A tyrosine on one helix of the Listeria antitoxin YezG lay at the centre of the site addressed by a 78-residue minibinder. Around it were a pair of valines, an accessible β-strand and a surface rich in acidic side chains. Every structure and outcome described here was computed, and nothing was measured.

Target sequence: MGDSKVDTTKMEELYQEIATEINMIIPEQWSEVLLYSEVEEHSDATFFYYYPMGKTTPIYSLDIEDIEGVDVEEVDNGLSNLSDLLRKLWNEFIVNKQEPWKSLNFTLNSKGKFNIQYSYEDLEKDGYDYVDRVAIWEYEKLNMLPKSTDVSAIELIENYKKKI

Starting binder: MKLPPAIAKLLREGKSAKDKNGYHVHAVKDGDKAIVYAFTAQDNKEFLEAFDNDDDNDPEAKQLRLAKKYGRQFQLYD

In silico complex, binder last:
Amino acid sequence: MGDSKVDTTKMEELYQEIATEINMIIPEQWSEVLLYSEVEEHSDATFFYYYPMGKTTPIYSLDIEDIEGVDVEEVDNGLSNLSDLLRKLWNEFIVNKQEPWKSLNFTLNSKGKFNIQYSYEDLEKDGYDYVDRVAIWEYEKLNMLPKSTDVSAIELIENYKKKI
Amino acid sequence: MKLPPAIAKLLREGKSAKDKNGYHVHAVKDGDKAIVYAFTAQDNKEFLEAFDNDDDNDPEAKQLRLAKKYGRQFQLYD
């Protein structure tokens, strides 16, 4: 092992808090969660999709409030807490004098097993704004395509595919 | 998020703005941050149609509910 002096105990605690918060937000049994987060000093964005148990169509975290019987204020508070946890994780890199990540992918299955992948790639410098980056993520992680009427989003994905 | 400074100022004040490409962005102030909803051109068209057709008598609540449905959320801080 390298001789890095990074203390990962707080980060591992945050991973568990993130997983717990996601589970508390989802109002049904689920099989898999895929979370995306971007954090910068003055802005951030955090969302996830989950697959309800036995389903192949994932549900977007901001659509959870539309599920019958869900308390909108409770979901909003949970999503806000989740965003705060991702910013705390980002701040841990700064506290440990490491370059903070640009984006993060967090996956979690129903057995509690998770995986985290950090990225330092700055897609904004390549001309991809936030909505573009979300569309690319949805394509890569969920095999989602834009609506057929969204010509500009379709062109975005086609051009992105040519670059990889 | 890289926004023109004038737009970022409006969004931090919880106001709506339109960028140079014609996309609408809507913001809601939440304490020390602004919650921003950004749209593709197609999603913005659908949002506007839904807004005009929705019977909710509270325009701020209607705008927020529909922005959540059609937009992508991020947050801005001072």

In the starting model, the binder's M1, R72 and F74 gathered around that tyrosine, Y130. Q75 and Y77, on the binder's fourth strand, paired through their backbones with target D44 and H42. Salt bridges joined binder K68 to target E65 and D76, binder R72 to target E138, and binder D43 and E46 to target K147. Each round was compared with the incumbent, the best design up to that point.

The first round introduced Y23K+R72V, and predicted affinity increased. Y23, on the binder's second strand, had made no lasting contact, whereas the lysine lay against target D129 and V131 and formed salt bridges with D129 and D132. On the fourth strand, valine gave up the bridge to target E138 but kept Y130 and V134 and added V131. A positive charge beside the aspartates was a plausible source of the gain, although the edits were not separated. Both were carried forward.

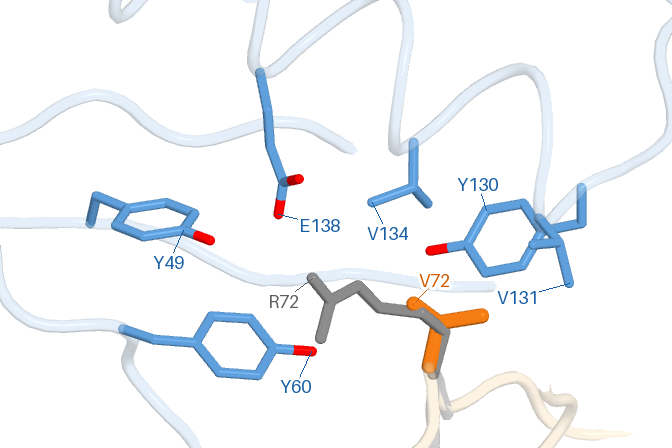
R72V among target Y130, V131, V134 and E138, with the old side chain in gray, the new one in orange and target residues in blue. Throughout, dashed lines are the polar contacts of just the one model drawn; only those that persist from model to model count as bonds in the text.

F39Y+F74H, in the second round, was strongly disfavored by the calculation. Binder F39, on the third strand, had only grazed target V131, while F74 had rested against target A45 and Y130. The variant could not be placed reliably, so its contacts were unknown. A smaller, more polar histidine may have suited that nonpolar patch poorly, but the added hydroxyl at position 39 could also have contributed.

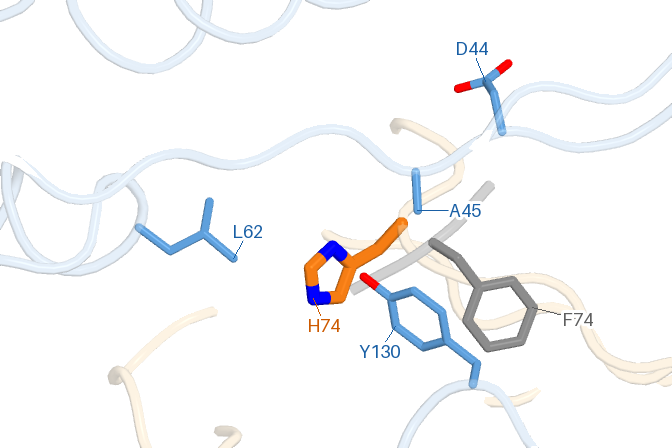
F74H beside target D44, A45, L62 and Y130.

With K23Y+Y77Q in the third round, predicted affinity decreased sharply, and no dependable pose emerged. The binder lost the charge that had paired with target D129 and D132, together with the ring that had lain along target H42, S43 and D44. Glutamine can make the same backbone hydrogen bonds as tyrosine but lacks its broad, flat surface. Either loss might have explained the result.

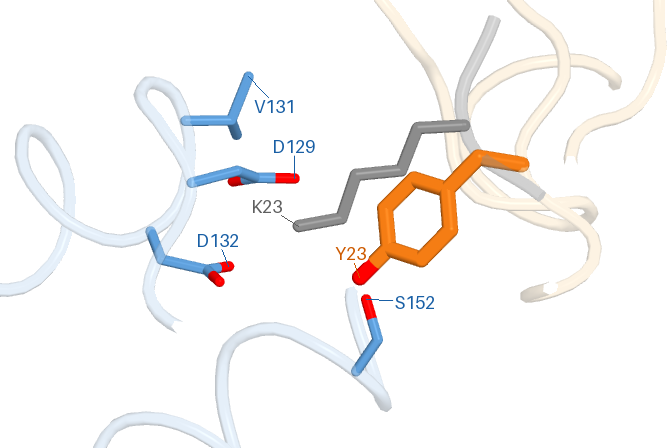
K23Y with target D129, V131, D132 and S152.

The fourth round combined T40K+Q42S and was predicted to destabilize the complex severely. Binder T40, in a loop, had hydrogen-bonded to target D150, and Q42, on the second helix, had leaned on target T149 and D150. Neither replacement held a steady contact. The binder also shifted, separating its K23 from target D129. Although lysine would seem to complement an aspartate, this loop may have needed the close fit of a short polar side chain more than a charge.

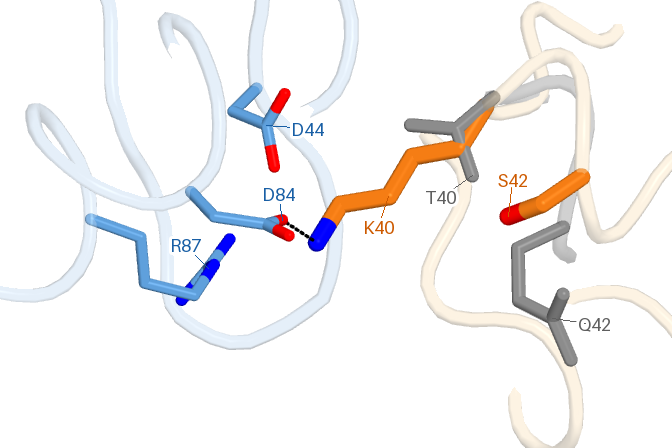
T40K+Q42S with target D44, D84 and R87, the earlier binder superposed on the variant's pose.

The fifth round brought V72R+Q75T, which the calculation favored. The restored arginine regained its salt bridge to target E138 while lying against Y130 and V134. Binder Q73 recovered a backbone hydrogen bond to target Y130, and binder N21 gained a hydrogen bond to target D129. T75 kept the backbone pairing with target D44 but lost glutamine's additional hydrogen bond. The recovered charge pair could have helped, as could the preference of β-branched threonine for strands. The incumbent now differed from the start by Y23K+Q75T.

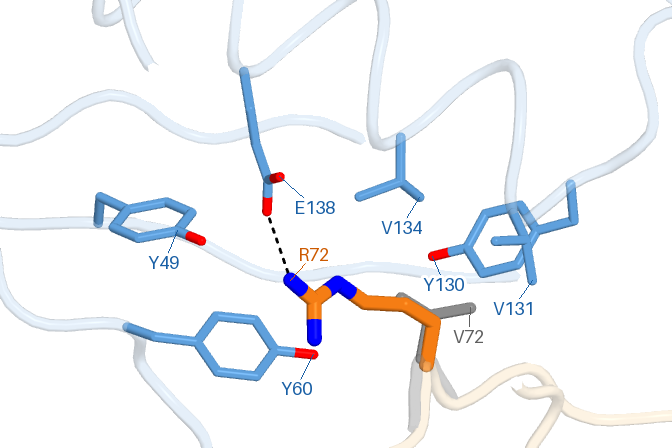
V72R among target Y130, V131, V134 and E138.

Q42E+T75V, in the sixth round, left predicted affinity essentially unchanged. Binder E42 hydrogen-bonded to target T149 and stayed against D150, although the neighbouring bond from binder T40 to D150 disappeared. V75 preserved the backbone pairing with target D44. Valine resembles threonine in shape, so the hydroxyl at position 75 appeared dispensable, unless the two edits had offset each other. The incumbent was retained.

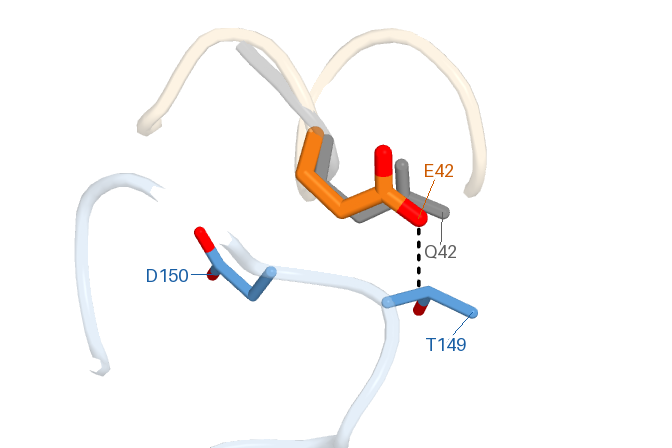
Q42E next to target T149 and D150.

In the seventh round, E46A+L76Y was heavily disfavored by the calculation. Alanine removed the salt bridge from the binder's second helix to target K147, and the links from binder D43 to K147 and from binder T40 to target D150 went with it. Binder L76 had only brushed target H42 and S43, and the tyrosine settled against S43. That added packing seemed insufficient to offset the disrupted polar network, though the larger ring may have carried its own cost.

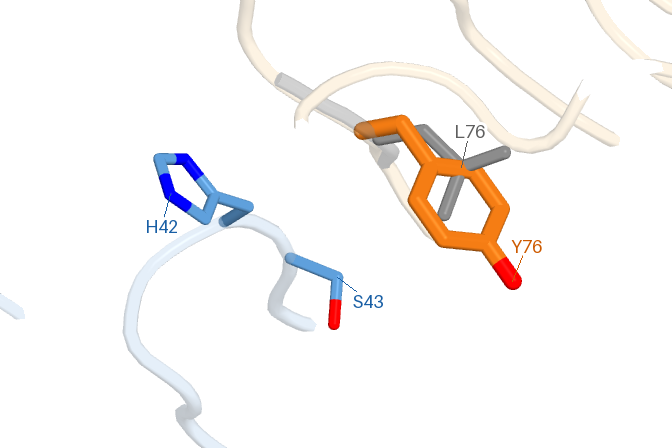
L76Y alongside target H42 and S43.

The eighth round tested G71P+L76Q, and predicted affinity fell steeply. Binder G71, in the loop before the fourth strand, had made only glancing contact with target Y60, and L76 had been similarly peripheral. Such light contacts did not explain the result, and the variant had no trustworthy pose. Proline might have forbidden a backbone conformation open to glycine, or glutamine might have supported the strand less well than leucine.

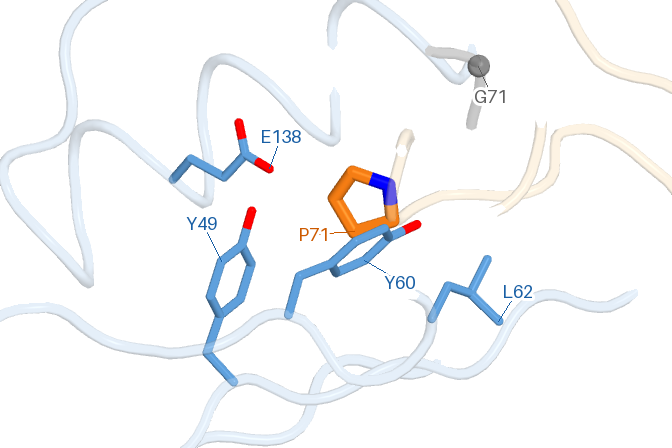
G71P near target Y49, Y60, L62 and E138, the variant superposed on the earlier design's pose.

A38L+E46Q followed in the ninth round and was predicted to destabilize the complex. On the binder's third strand, leucine reached target Y130 and V131, where alanine had scarcely met V131. Neutral Q46, however, kept only a faint contact with target K147. As with E46A, binder D43 lost its bridge to K147 and binder T40 its hydrogen bond to target D150. The recurrence suggested that the charge of E46 helped hold this region together, although it was never edited alone.

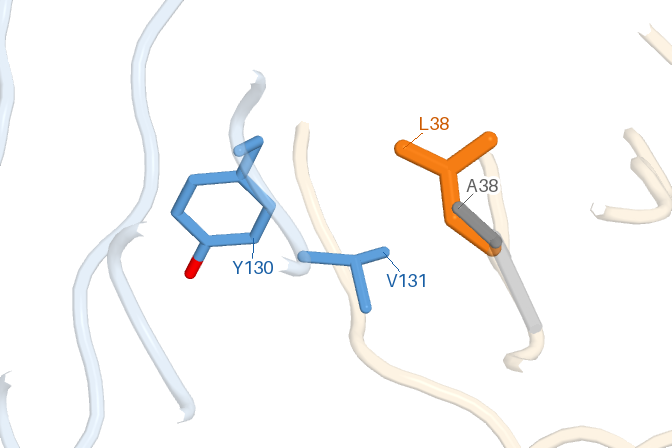
A38L beside target Y130 and V131.

The tenth round made the single edit R72W, and predicted affinity decreased. Tryptophan spread across target Y60, Y130, V131, V134 and E138, a wider footprint than that of arginine, but could not form the salt bridge to E138. Binder K23 also lost touch with target V131. Arginine probably suited the position because its aliphatic stem covered nonpolar residues while its charged tip met the glutamate.

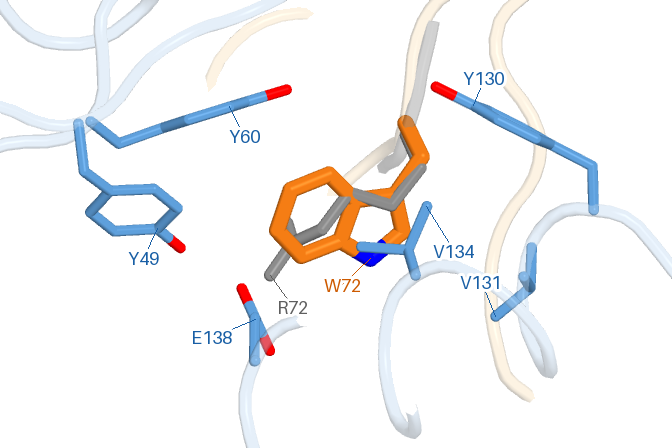
R72W among target Y60, Y130, V131, V134 and E138.

The eleventh round made the single edit V25Y, which was predicted to stabilize the complex substantially. Neither valine nor tyrosine at this second-strand position made persistent contact with the target. Elsewhere, binder K2 came to rest on target E124, and binder N21 lost its hydrogen bond to target D129. These small changes did not account for so large an effect. The tyrosine may have improved packing within the binder and steadied its binding face, but this remained conjecture. V25Y joined the incumbent.

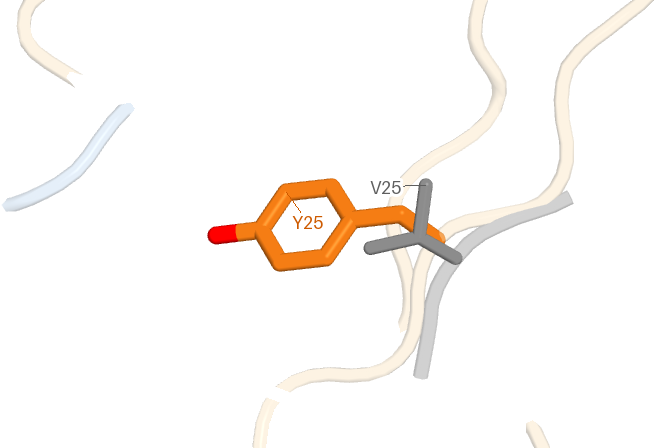
V25Y on the binder, with no target residue near enough to be drawn.

For K69Y+Y77W, in the twelfth round, predicted affinity dropped markedly. K69, on the binder's third helix, had formed a salt bridge with target D66, and binder Y77 had hydrogen-bonded to target D44 while lying along the adjoining residues. No convincing arrangement was found for the variant. The lost charge was one possible cause, and another was the bulkier indole, which lacks tyrosine's hydroxyl.

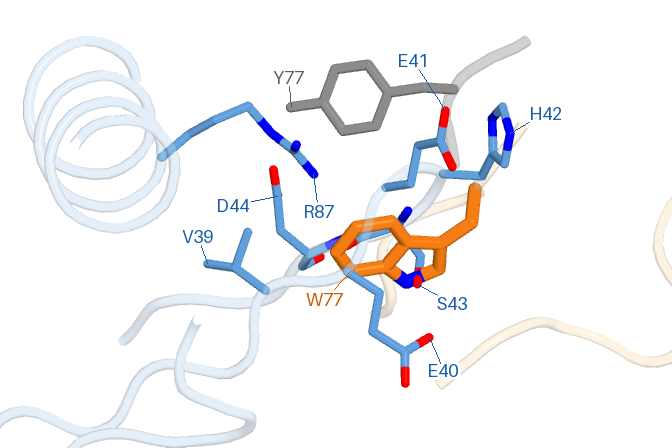
Y77W with target V39 through D44 and R87, the variant superposed on the earlier design's pose.

The thirteenth round paired M1L+Y77E, a combination the calculation strongly disfavored. Binder M1 had touched target Y130 and made backbone hydrogen bonds to target E40 and S43. The variant's placement was too uncertain to show whether leucine could do likewise. Glutamate at position 77 removed the ring and would have put a negative charge near target D44, making repulsion a reasonable but unproven explanation.

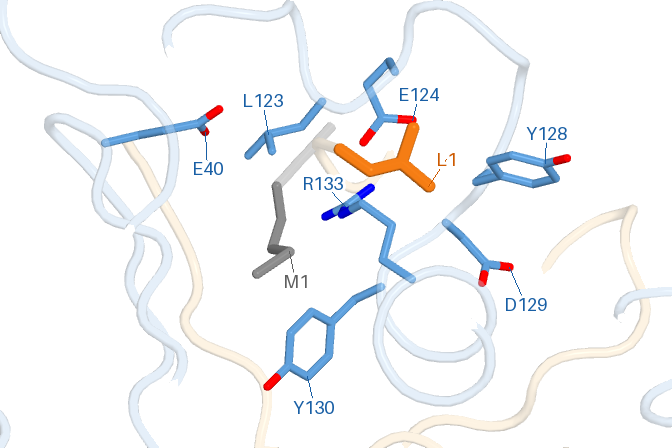
M1L near target E40, E124, Y130 and R133, the variant superposed on the earlier design's pose.

K2R+T75N, in the fourteenth round, was predicted to destabilize the complex greatly, and again no reliable pose was obtained. Binder K2 had lain against target E124, and arginine preserved its charge in a larger group. Asparagine favors strands less than the glutamine, threonine and valine previously accommodated at position 75, so it may have disturbed the pairing with target D44. The two effects could not be distinguished.

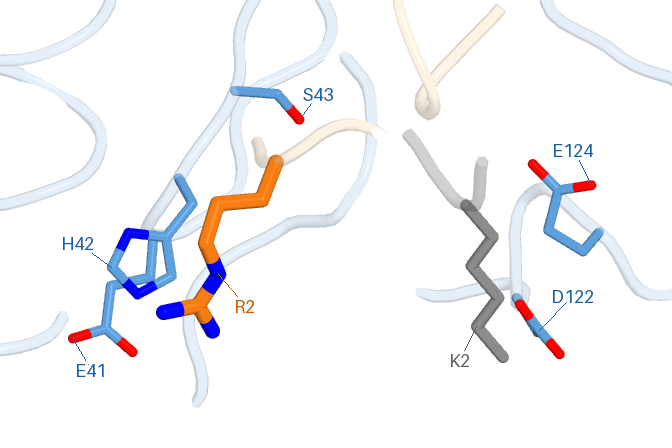
K2R near target E41, H42, S43, D122 and E124, the variant superposed on the earlier design's pose.

The fifteenth round introduced K23Y+G71W, with a large decrease in predicted affinity. Binder Y23 lay against target D129, V131 and D132 and hydrogen-bonded to D132, but the lysine's salt bridges were gone. W71 reached target L62, where glycine had only skimmed Y60. The added surface apparently did not repay the loss of charge, of loop flexibility, or of both.

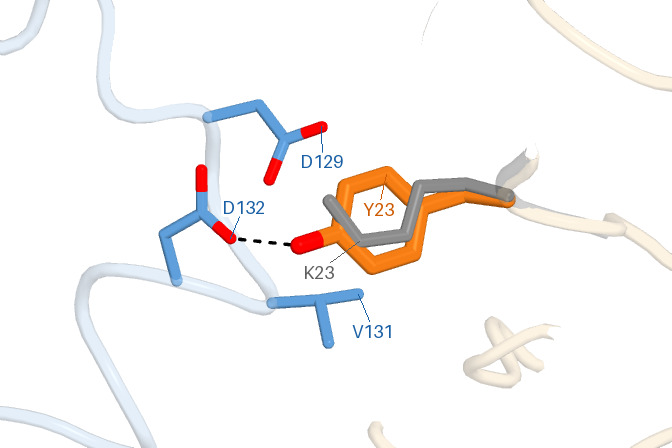
K23Y beside target D129, V131 and D132.

The best design overall was therefore that of the eleventh round, carrying Y23K+V25Y+Q75T. The calculation favored it strongly over the start, and its interface was modelled with confidence.

Final binder: MKLPPAIAKLLREGKSAKDKNGKHYHAVKDGDKAIVYAFTAQDNKEFLEAFDNDDDNDPEAKQLRLAKKYGRQFTLYD

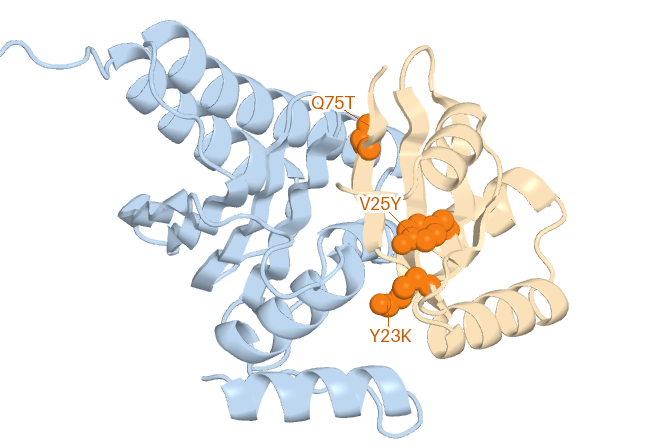
The whole final complex, with the target in pale blue, the binder in pale orange and the side chains that differ from the start as orange spheres.

Taken together, the predictions favored a binder whose fourth strand paired with target H42 and D44, with a strand-forming residue such as threonine or valine at position 75 and tyrosine at 77. Around target Y130 they favored binder M1, F74 and R72, the arginine supplying both packing and a charge for target E138. Complementary charges surrounded this core: binder K23 faced target D129 and D132, binder K68 and K69 faced target E65, D76 and D66, and binder D43 and E46 faced target K147. The target's T149 and D150 were matched by threonine at binder position 40 and glutamine or glutamate at 42. Tyrosine at 25 gave the only gain traceable to a single edit, despite lying outside the modelled interface.

The predictions argued against exchanging salt bridges for aromatic bulk and against neutralizing binder E46. Variants that replaced binder G71, F74, L76 or Y77 were also disfavored. Apart from R72W, these cautions came from paired edits, so they applied more securely to the combinations tested than to any one position.